User: The target is formamidopyrimidine-DNA glycosylase (MutM), a DNA repair enzyme from Thermomicrobium roseum, and the binder is a nanobody.

Target sequence: PELPEVETIRRTLAPVLIGALVIGALRGEHPEDILLDPWPVFARRVRRHRIVALERRGKYLAARFEDGDRLVIHLGMTGELRLSHPATAPGKHCHLALVLRSLRPLPPSLVDQRQRFLLRYLDIRRFGRIALLDQAGWETFTARLGPEPLDPTLDPRALWSRLRERRTAIKAALLDQALLAGIGNIYADEALFQARLHPARRCQTLSLDEVERLLVALRTVLSAAIENAGTTIRDYRDGQGRAGSFQSRLQVYGKPAGTPCPRCGTGLARIRIAGRSSVFCPRCQPLH

Starting nanobody: EVQLVESGGGLVQPGGSLRLSCAASGFTFSDYTMGWFRQAPGQEREFVAAITSSGDSTDYSDSAKGRFTISRDNAKNTVYLQMNSLKPEDTGVYFCARGISEYYESGMDVWGQGTQVTVSS

Folding the sequences together gives this model.
């Protein structure tokens, strides 16, 4: 999950989670691979906390409690948050759950007679992480992240100034969460295609006009992905368990080399940047 | 203090093998995802392999799949990278890293100093 998937999860969980009281937690199969806190500490600290906001910073989801503590979640590659009725079996790869009580009416398929429901964390690969952070910890953590690409106040000139100090490929820079938060392999390839920029272009060679085009392309692609509930290649699901639909709109990501470019028909090319496959059109995205 | 110390690098011929070790201290090693990254001169540091805290699940870059194996020994506070069928493009400094979230570079909060691997004929 990248920014659009995490934002979609935030939007689809927020109506259910905001206002809910955490009354307990349940152990699953391998909470030790997911939690940064020992189970007894985690279970004690989440209990009797009301969720007042559901926030996103880059690829991180944060449930903020009324006392300012946050439950911070990174889904890794295969993490899933799933709402369930307390009587529903957890299924495979469930590593923990919160037991919540709702302040508002919810469907009987989701809540029991005491208005309780579960938020389960499932993760096939177990590379997701969950941590409890106080306000100071959250501030320290988020200071390491770059600005949000969808923030309308993000100045293209400021981004350009930072890129001029780098000699690396632009795609590698886009994957750096300290430069811009929330961009991964899918949306980097899609945005570079839309901006007509070669993924191996050296950051210091980009003009201000090219950086402005890139930022517009990022915003366009990320917003469209959010409108289509994100991209599901294999495992991503929203807060209601539904697959995203943006995968049918991908222009270059994941396409085999030689696939006709959707803009000009030239065979798409593939190279490796920062250990990741990058797909691009050599005609639309010239290196020079 | 939290430390990661890599060892096992060196000069090797193409097709050869090396085993890298990373000794961890100053934290509860078994609570953390661990990763290996590498950096060639003039390039960004790139992901090579990751392993969960329990050791039950691993992931590899496309270039490492089938040739490299990440493992860990939680009793010895050590993570390993077995590198087989080495190619000149594997040349670089190899870093051990402790993961706090995702296994990308930005999800790593502690890094070792690195060990040099050189593959040349």
């Amino acid at each position: 999950p990248e920014l659009p998937e995490v934002e979609t999860i935030r939007r689809t969980l927020a109506p259910v989670l905001i206002g809910a009281l955490v009354i307990g937690a349940l152990r699953g199969e391998h909470p030790e691979d997911i939690l940064l806190d020992p189970w007894p500490v985690f279970a004690r600290r989440v209990r009797r906390h009301r969720i007042v906001a559901l926030e996103r910073r880059g690829k991180y989801l944060a449930a903020r409690f009324e006392d300012g503590d946050r439950l911070v979640i990174h889904l890794g590659m295969t993490g899933e948050l799933r709402l369930s009725h307390p009587a529903t079996a957890p299924g495979k790869h469930c590593h923990l759950a919160l037991v919540l009580r709702s302040l508002r009416p919810l469907p009987p398929s989701l809540v029991d007679q005491r208005q309780r429901f579960l938020l389960r964390y499932l993760d096939i690969r177990r590379f997701g992480r969950i941590a409890l952070l106080d306000q100071a910890g959250w501030e320290t953590f988020t200071a390491r992240l770059g600005p949000e690409p969808l923030d309308p106040t993000l100045d293209p000139r400021a981004l350009w100034s930072r890129l001029r100090e780098r000699r690396t490929a632009i795609k590698a820079a886009l994957l750096d969460q300290a430069l811009l938060a929330g961009i991964g392999n899918i949306y980097a390839d899609e945005a570079l295609f839309q901006a007509r920029l070669h993924p191996a272009r050296r950051c210091q060679t980009l003009s201000l006009d090219e950086v402005e085009r890139l930022l517009v392309a990022l915003r366009t692609v990320l917003s469209a992905a959010i409108e289509n509930a994100g991209t599901t290649i294999r495992d991503y699901r929203d807060g209601q368990g539904r697959a995203g639909s943006f995968q049918s709109r991908l222009q270059v990501y994941g396409k085999p080399a030689g696939t006709p470019c959707p803009r000009c028909g030239t065979g798409l090319a593939r190279i490796r940047i920062a250990g990741r496959s990058s797909v691009f059109c050599p005609r639309c995205q010239p290196l020079h | 203090e939290v430390q990661l110390v890599e060892s096992g690098g060196g000069l090797v011929q193409p097709g050869g093998s090396l085993r890298l070790s990373c000794a961890a201290s100053g934290f509860t090693f078994s609570d953390y995802t661990m990763g290996w990254f590498r950096q060639a001169p003039g390039q960004e540091r790139e992901f090579v392999a990751a392993i969960t805290s329990s050791g039950d699940s691993t992931d590899y870059s496309d270039s490492a799949k089938g040739r490299f194996t990440i493992s860990r020994d939680n009793a010895k506070n050590t993570v390993y990278l077995q590198m087989n069928s080495l190619k000149p493009e594997d040349t670089g400094v190899y870093f051990c890293a402790r993961g706090i979230s995702e296994y990308y570079e930005s999800g790593m909060d502690v890094w070792g100093q690195g060990t040099q691997v050189t593959v040349s004929s």

Where is the site?

Reply: With each chain numbered sequentially, not by an antibody scheme, CDR2 meets target D33, R125, R126 and F127. CDR3 reaches target Y60, H74, R129 and Q177, and framework glutamates rest near target T168 and A274. All structures and binding effects here are computed estimates, untested by experiment.

User: Binder T33 and Y103 rest on target F127, which binder I51 grazes. Y103 also meets target M77, and binder G99's backbone hydrogen-bonds to target R129. Would T33V+I51F+G99Q+Y103T make the complex more or less stable?

Reply: Less stable, by prediction, so the starting design remains the reference, the best so far. No reliable pose emerges. Losing the aromatic ring against target F127 may contribute, but any of the edits could be responsible.

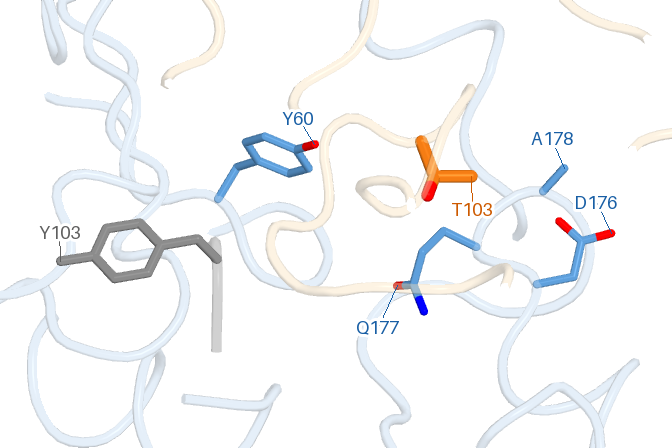
Y103T near target Y60, D176 and Q177, with the old binder overlaid on the new pose (old side chain gray, new orange, target blue). Throughout, dashed lines are the polar contacts of just the one model drawn; the text goes by what most predictions agree on, which may be fewer bonds.

User: Binder S53, S54 and S57 hydrogen-bond to a patch formed by target E32, D33 and R125. Does S53R+S54R+S57M leave binding unchanged?

Reply: No, predicted binding goes down, and the reference stays. This candidate's placement is uncertain; three long side chains may crowd a patch suited to short-range hydrogen bonds.

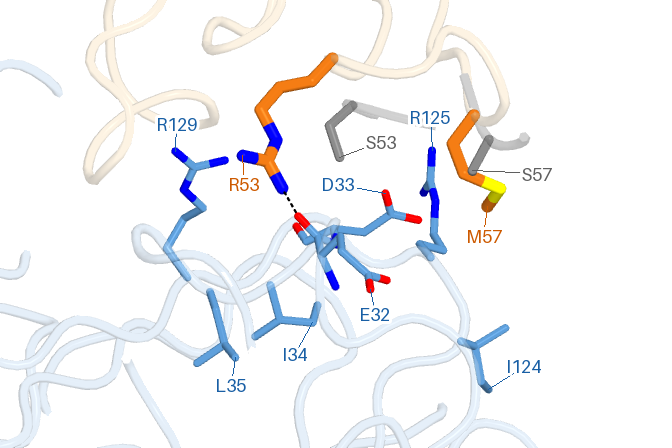
S53R and S57M beside target E32, D33, R125 and R129.

User: Binder A50 touches target F127, binder S53 bonds to target E32 and D33, binder S101 meets target Y60 and H74, and binder S106 touches target Q177. With A50G+S53R+S101W+S106W, is binding tightened or loosened?

Reply: Greatly tightened in the model, making this the reference. W101 nestles among target Y60, V72, H74, R129, A131 and F141, while W106 covers target Y60, L145, D176 and Q177. R53 bonds to the backbone of target E32 and L35, despite the nearby positive charge of target R129, and G50 only grazes target F127. Filling a largely hydrophobic pocket with a broad ring probably helps, though no edit is isolated.

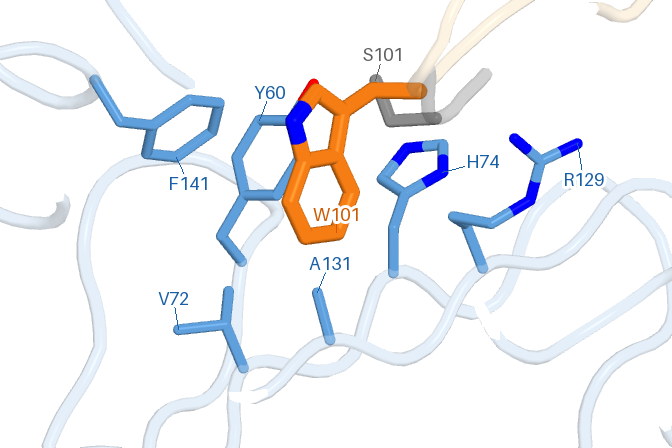
S101W among target Y60, V72, H74, R129, A131 and F141.

User: Binder D56 forms a salt bridge with target R126 near target D33, and binder Y103 lies against target M77 and F127. Verdict on D56I+Y103F?

Reply: Detrimental, as modeled, so neither is kept. I56 only brushes target D33 and R126, and F103 keeps target F127 but loses M77. Losing the salt bridge may outweigh any relief from separating two acids, though the missing tyrosine hydroxyl could also matter.

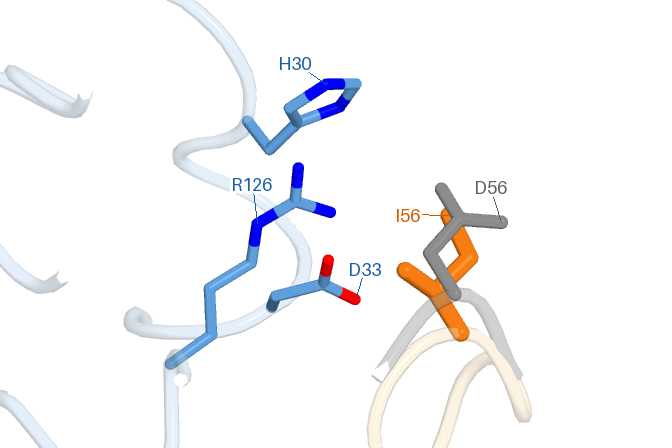
D56I beside target H30, D33 and R126.

User: Binder G50 grazes target F127, and binder G99 now has no lasting contact. Binder I100 touches target L36 and bonds through its backbone to target R129. Would G50A+G99S+I100P make the complex more or less stable?

Reply: About equally stable, by prediction, and the reference stands. A50 rests on target F127, S99 brushes target R129, and P100 keeps the backbone bond but loses target L36. Small gains and losses may cancel.

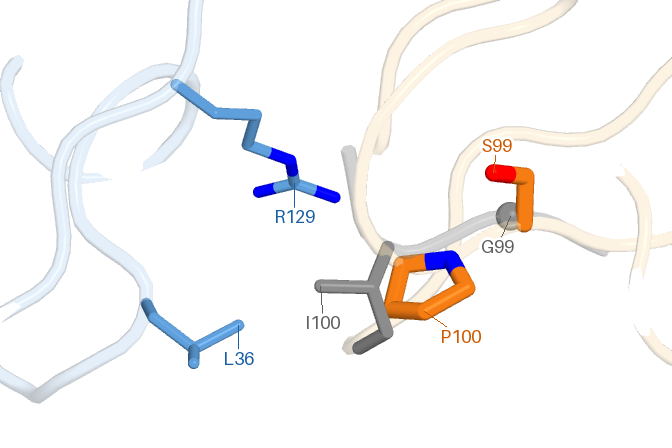
I100P and G99S near target L36 and R129.

User: Binder T52 sits against target R126 and F127, binder E102 hydrogen-bonds to target Y60 and H74, and binder W106 covers the patch around target Q177. Does T52M+E102I+W106S leave binding unchanged?

Reply: No, computed binding drops sharply, and the edits are discarded. Without a dependable pose, the cause is a guess: isoleucine cannot make glutamate's hydrogen bonds, serine offers little surface, and methionine may crowd its neighbors.

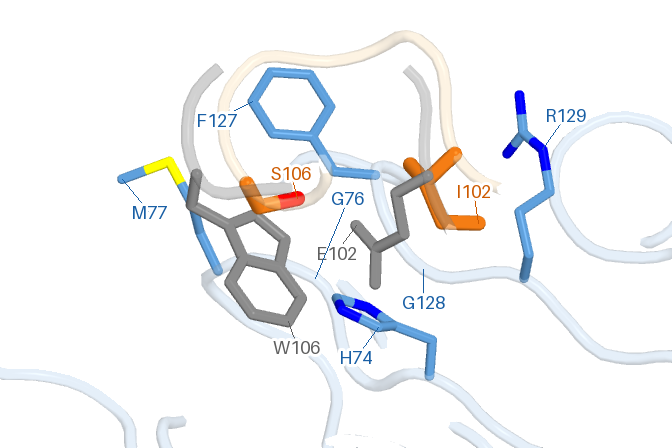
W106S and E102I near target H74, M77, F127 and R129, with the old binder overlaid on the new pose.

User: Binder G50 still grazes target F127, binder I100 meets target L36 and R129, and binder V110 has no persistent partner. With G50A+I100V+V110Y, is binding tightened or loosened?

Reply: Tightened, by the look of the model, and this becomes the reference. A50 regains contact with target F127, V100 keeps isoleucine's contacts, and Y110 finds no partner. The restored methyl may help, but G50A also appears in the earlier neutral candidate, so the contacts don't settle the cause.

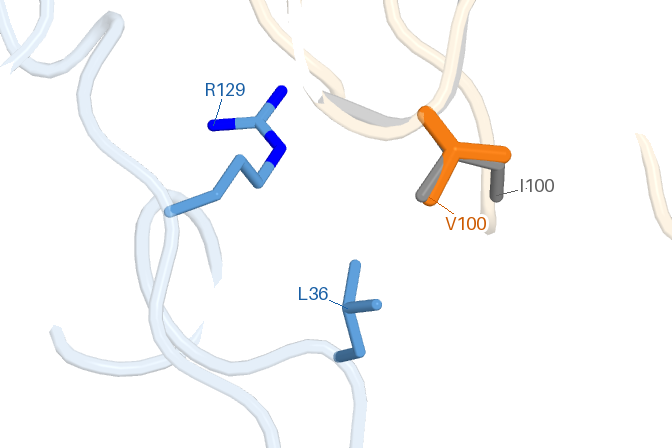
I100V beside target L36 and R129.

User: Binder T52 and D56 meet target R126, binder T52 and Y103 touch target F127, and binder T58's backbone bonds to target R125. Verdict on T52K+D56Y+T58I+Y103V?

Reply: Strongly detrimental, by prediction, so the reference holds. The new contacts cannot be placed reliably. Adding a positive charge and removing a negative one beside two target arginines plausibly hurts, as may losing the ring at binder position 103.

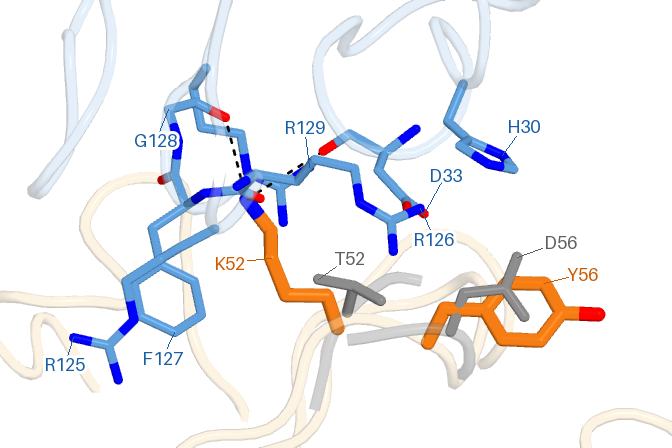
T52K and D56Y near target D33, R125, R126 and F127.

User: Binder V100 meets target L36 and R129, binder E102 bonds to target Y60 and H74, and binder Y110 has no steady partner. Would V100E+E102P+Y110V make the complex more or less stable?

Reply: Far less stable in the model, so nothing carries forward. E100 pairs with target R144 instead, P102 touches target H74 without the hydrogen bonds, and V110 stays unengaged. Binder A50 also loses target F127, suggesting that an altered loop shifts the whole nanobody.

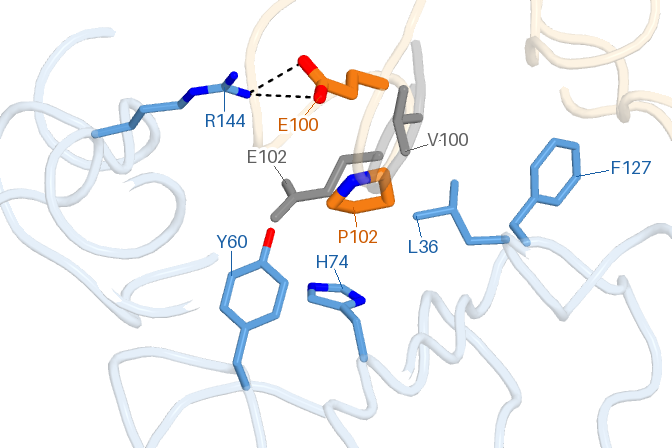
E102P and V100E with target L36, Y60, H74 and R144.

User: Binder T33 touches target F127 and hydrogen-bonds to target R129. Binder V100 meets target L36 and R129, while binder K65 and Y110 lack steady contacts. With T33M+K65E+V100I+Y110V, is binding tightened or loosened?

Reply: Slightly tightened, by prediction, giving a new reference. M33 keeps target F127 but loses the hydrogen bond, I100 keeps valine's contacts, and E65 and V110 are unengaged. Binder E102 also loses its bond to target H74, so the contacts don't explain the gain.

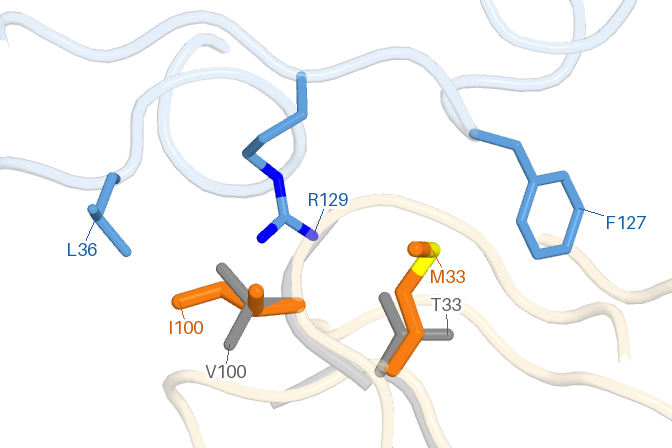
V100I and T33M with target L36, F127 and R129.

User: Binder W106 now lies against target D176 and Q177. With W106V alone, is binding tightened or loosened?

Reply: Loosened, as modeled, so tryptophan stays. V106 reaches target D176 but not Q177, and framework packing on target T168, A274 and G275 disappears. A broad ring probably spans this polar surface better than a short, branched side chain.

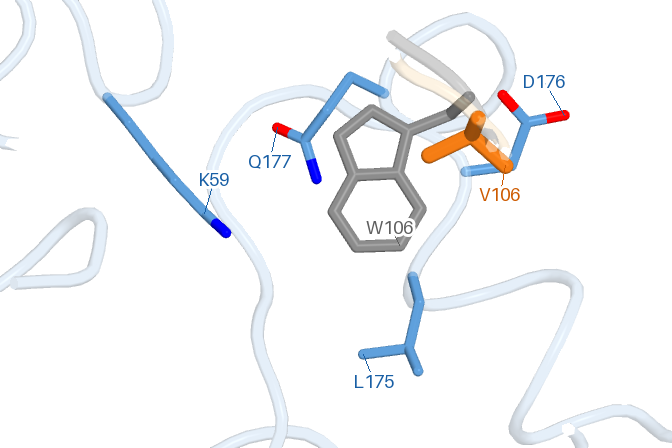
W106V near target K59, L175, D176 and Q177.

User: Binder G99 has no lasting target contact. Verdict on G99S?

Reply: Neutral, by prediction, and glycine stays. S99 finds no steady partner either, so there seems to be room for a small side chain but little to gain.

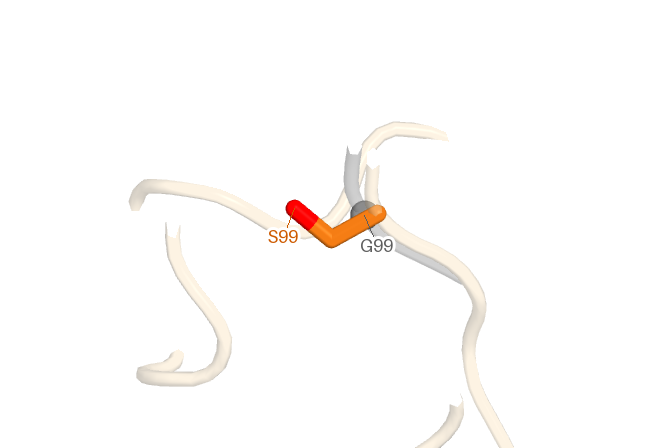
G99S, with no target residue close enough to draw.

User: Neither binder E65 nor G99 steadily touches the target. Would E65K+G99S make the complex more or less stable?

Reply: About equally stable in the model, leaving the reference in place. Both new residues remain unengaged. Since G99S alone is neutral, the charge at binder position 65 appears unimportant.

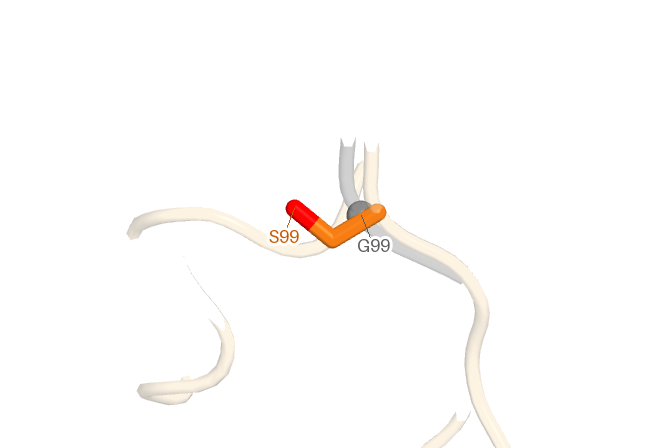
G99S in this candidate, with no target residue within drawing distance.

User: Binder G99 has no steady partner, and binder I100 meets target L36 and R129. Does G99S+I100T leave binding unchanged?

Reply: Yes, predicted binding is essentially unchanged, as is the reference. S99 brushes target R129, and T100 keeps both contacts. Threonine branches like isoleucine, which may preserve the packing, and the hydrogen bond uses only the backbone.

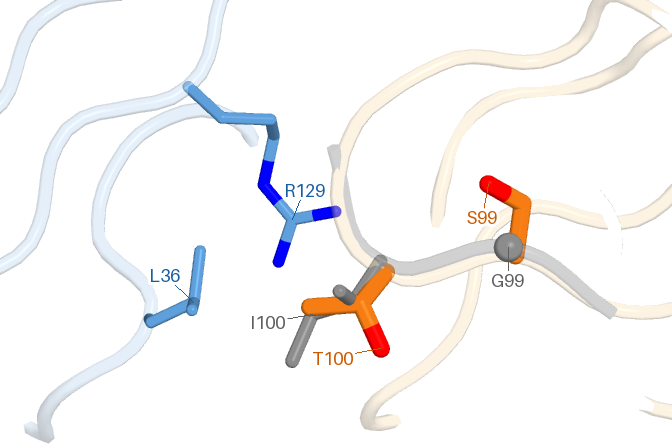
I100T and G99S beside target L36 and R129.

User: Which design comes out best overall?

Reply: The one carrying T33M+S53R+K65E+S101W+S106W, predicted to bind far better than the start, with a confidently modeled interface.

Final nanobody: EVQLVESGGGLVQPGGSLRLSCAASGFTFSDYMMGWFRQAPGQEREFVAAITRSGDSTDYSDSAEGRFTISRDNAKNTVYLQMNSLKPEDTGVYFCARGIWEYYEWGMDVWGQGTQVTVSS

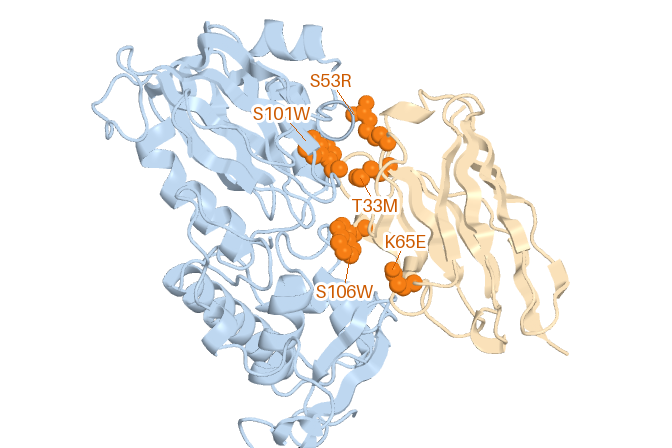
The final complex, with the target pale blue, the binder pale orange and side chains that differ from the start as orange spheres.

User: What does this target want from a binder?

Reply: The predictions favor large aromatics in CDR3: W101 in the pocket around target Y60, H74 and F141, and W106 across target D176 and Q177. Only W106 is supported by a single edit; W101 arrives with others, including binder R53.

They also favor surrounding target F127 with binder M33, A50, T52 and Y103, and pairing the acidic binder D56 and D59 with target R126 and R125. Small polar side chains at binder 54 and 57 supply hydrogen bonds, as does binder E102 at target Y60. Binder position 100 appears to accept isoleucine, valine, threonine or proline, position 99 glycine or serine, and position 65 either charge.

The predictions argue against shrinking binder W106. From combined edits only, they also discourage replacing binder D56, E102 or Y103, putting long side chains at binder 52, 54 or 57, and placing an acid at binder 100.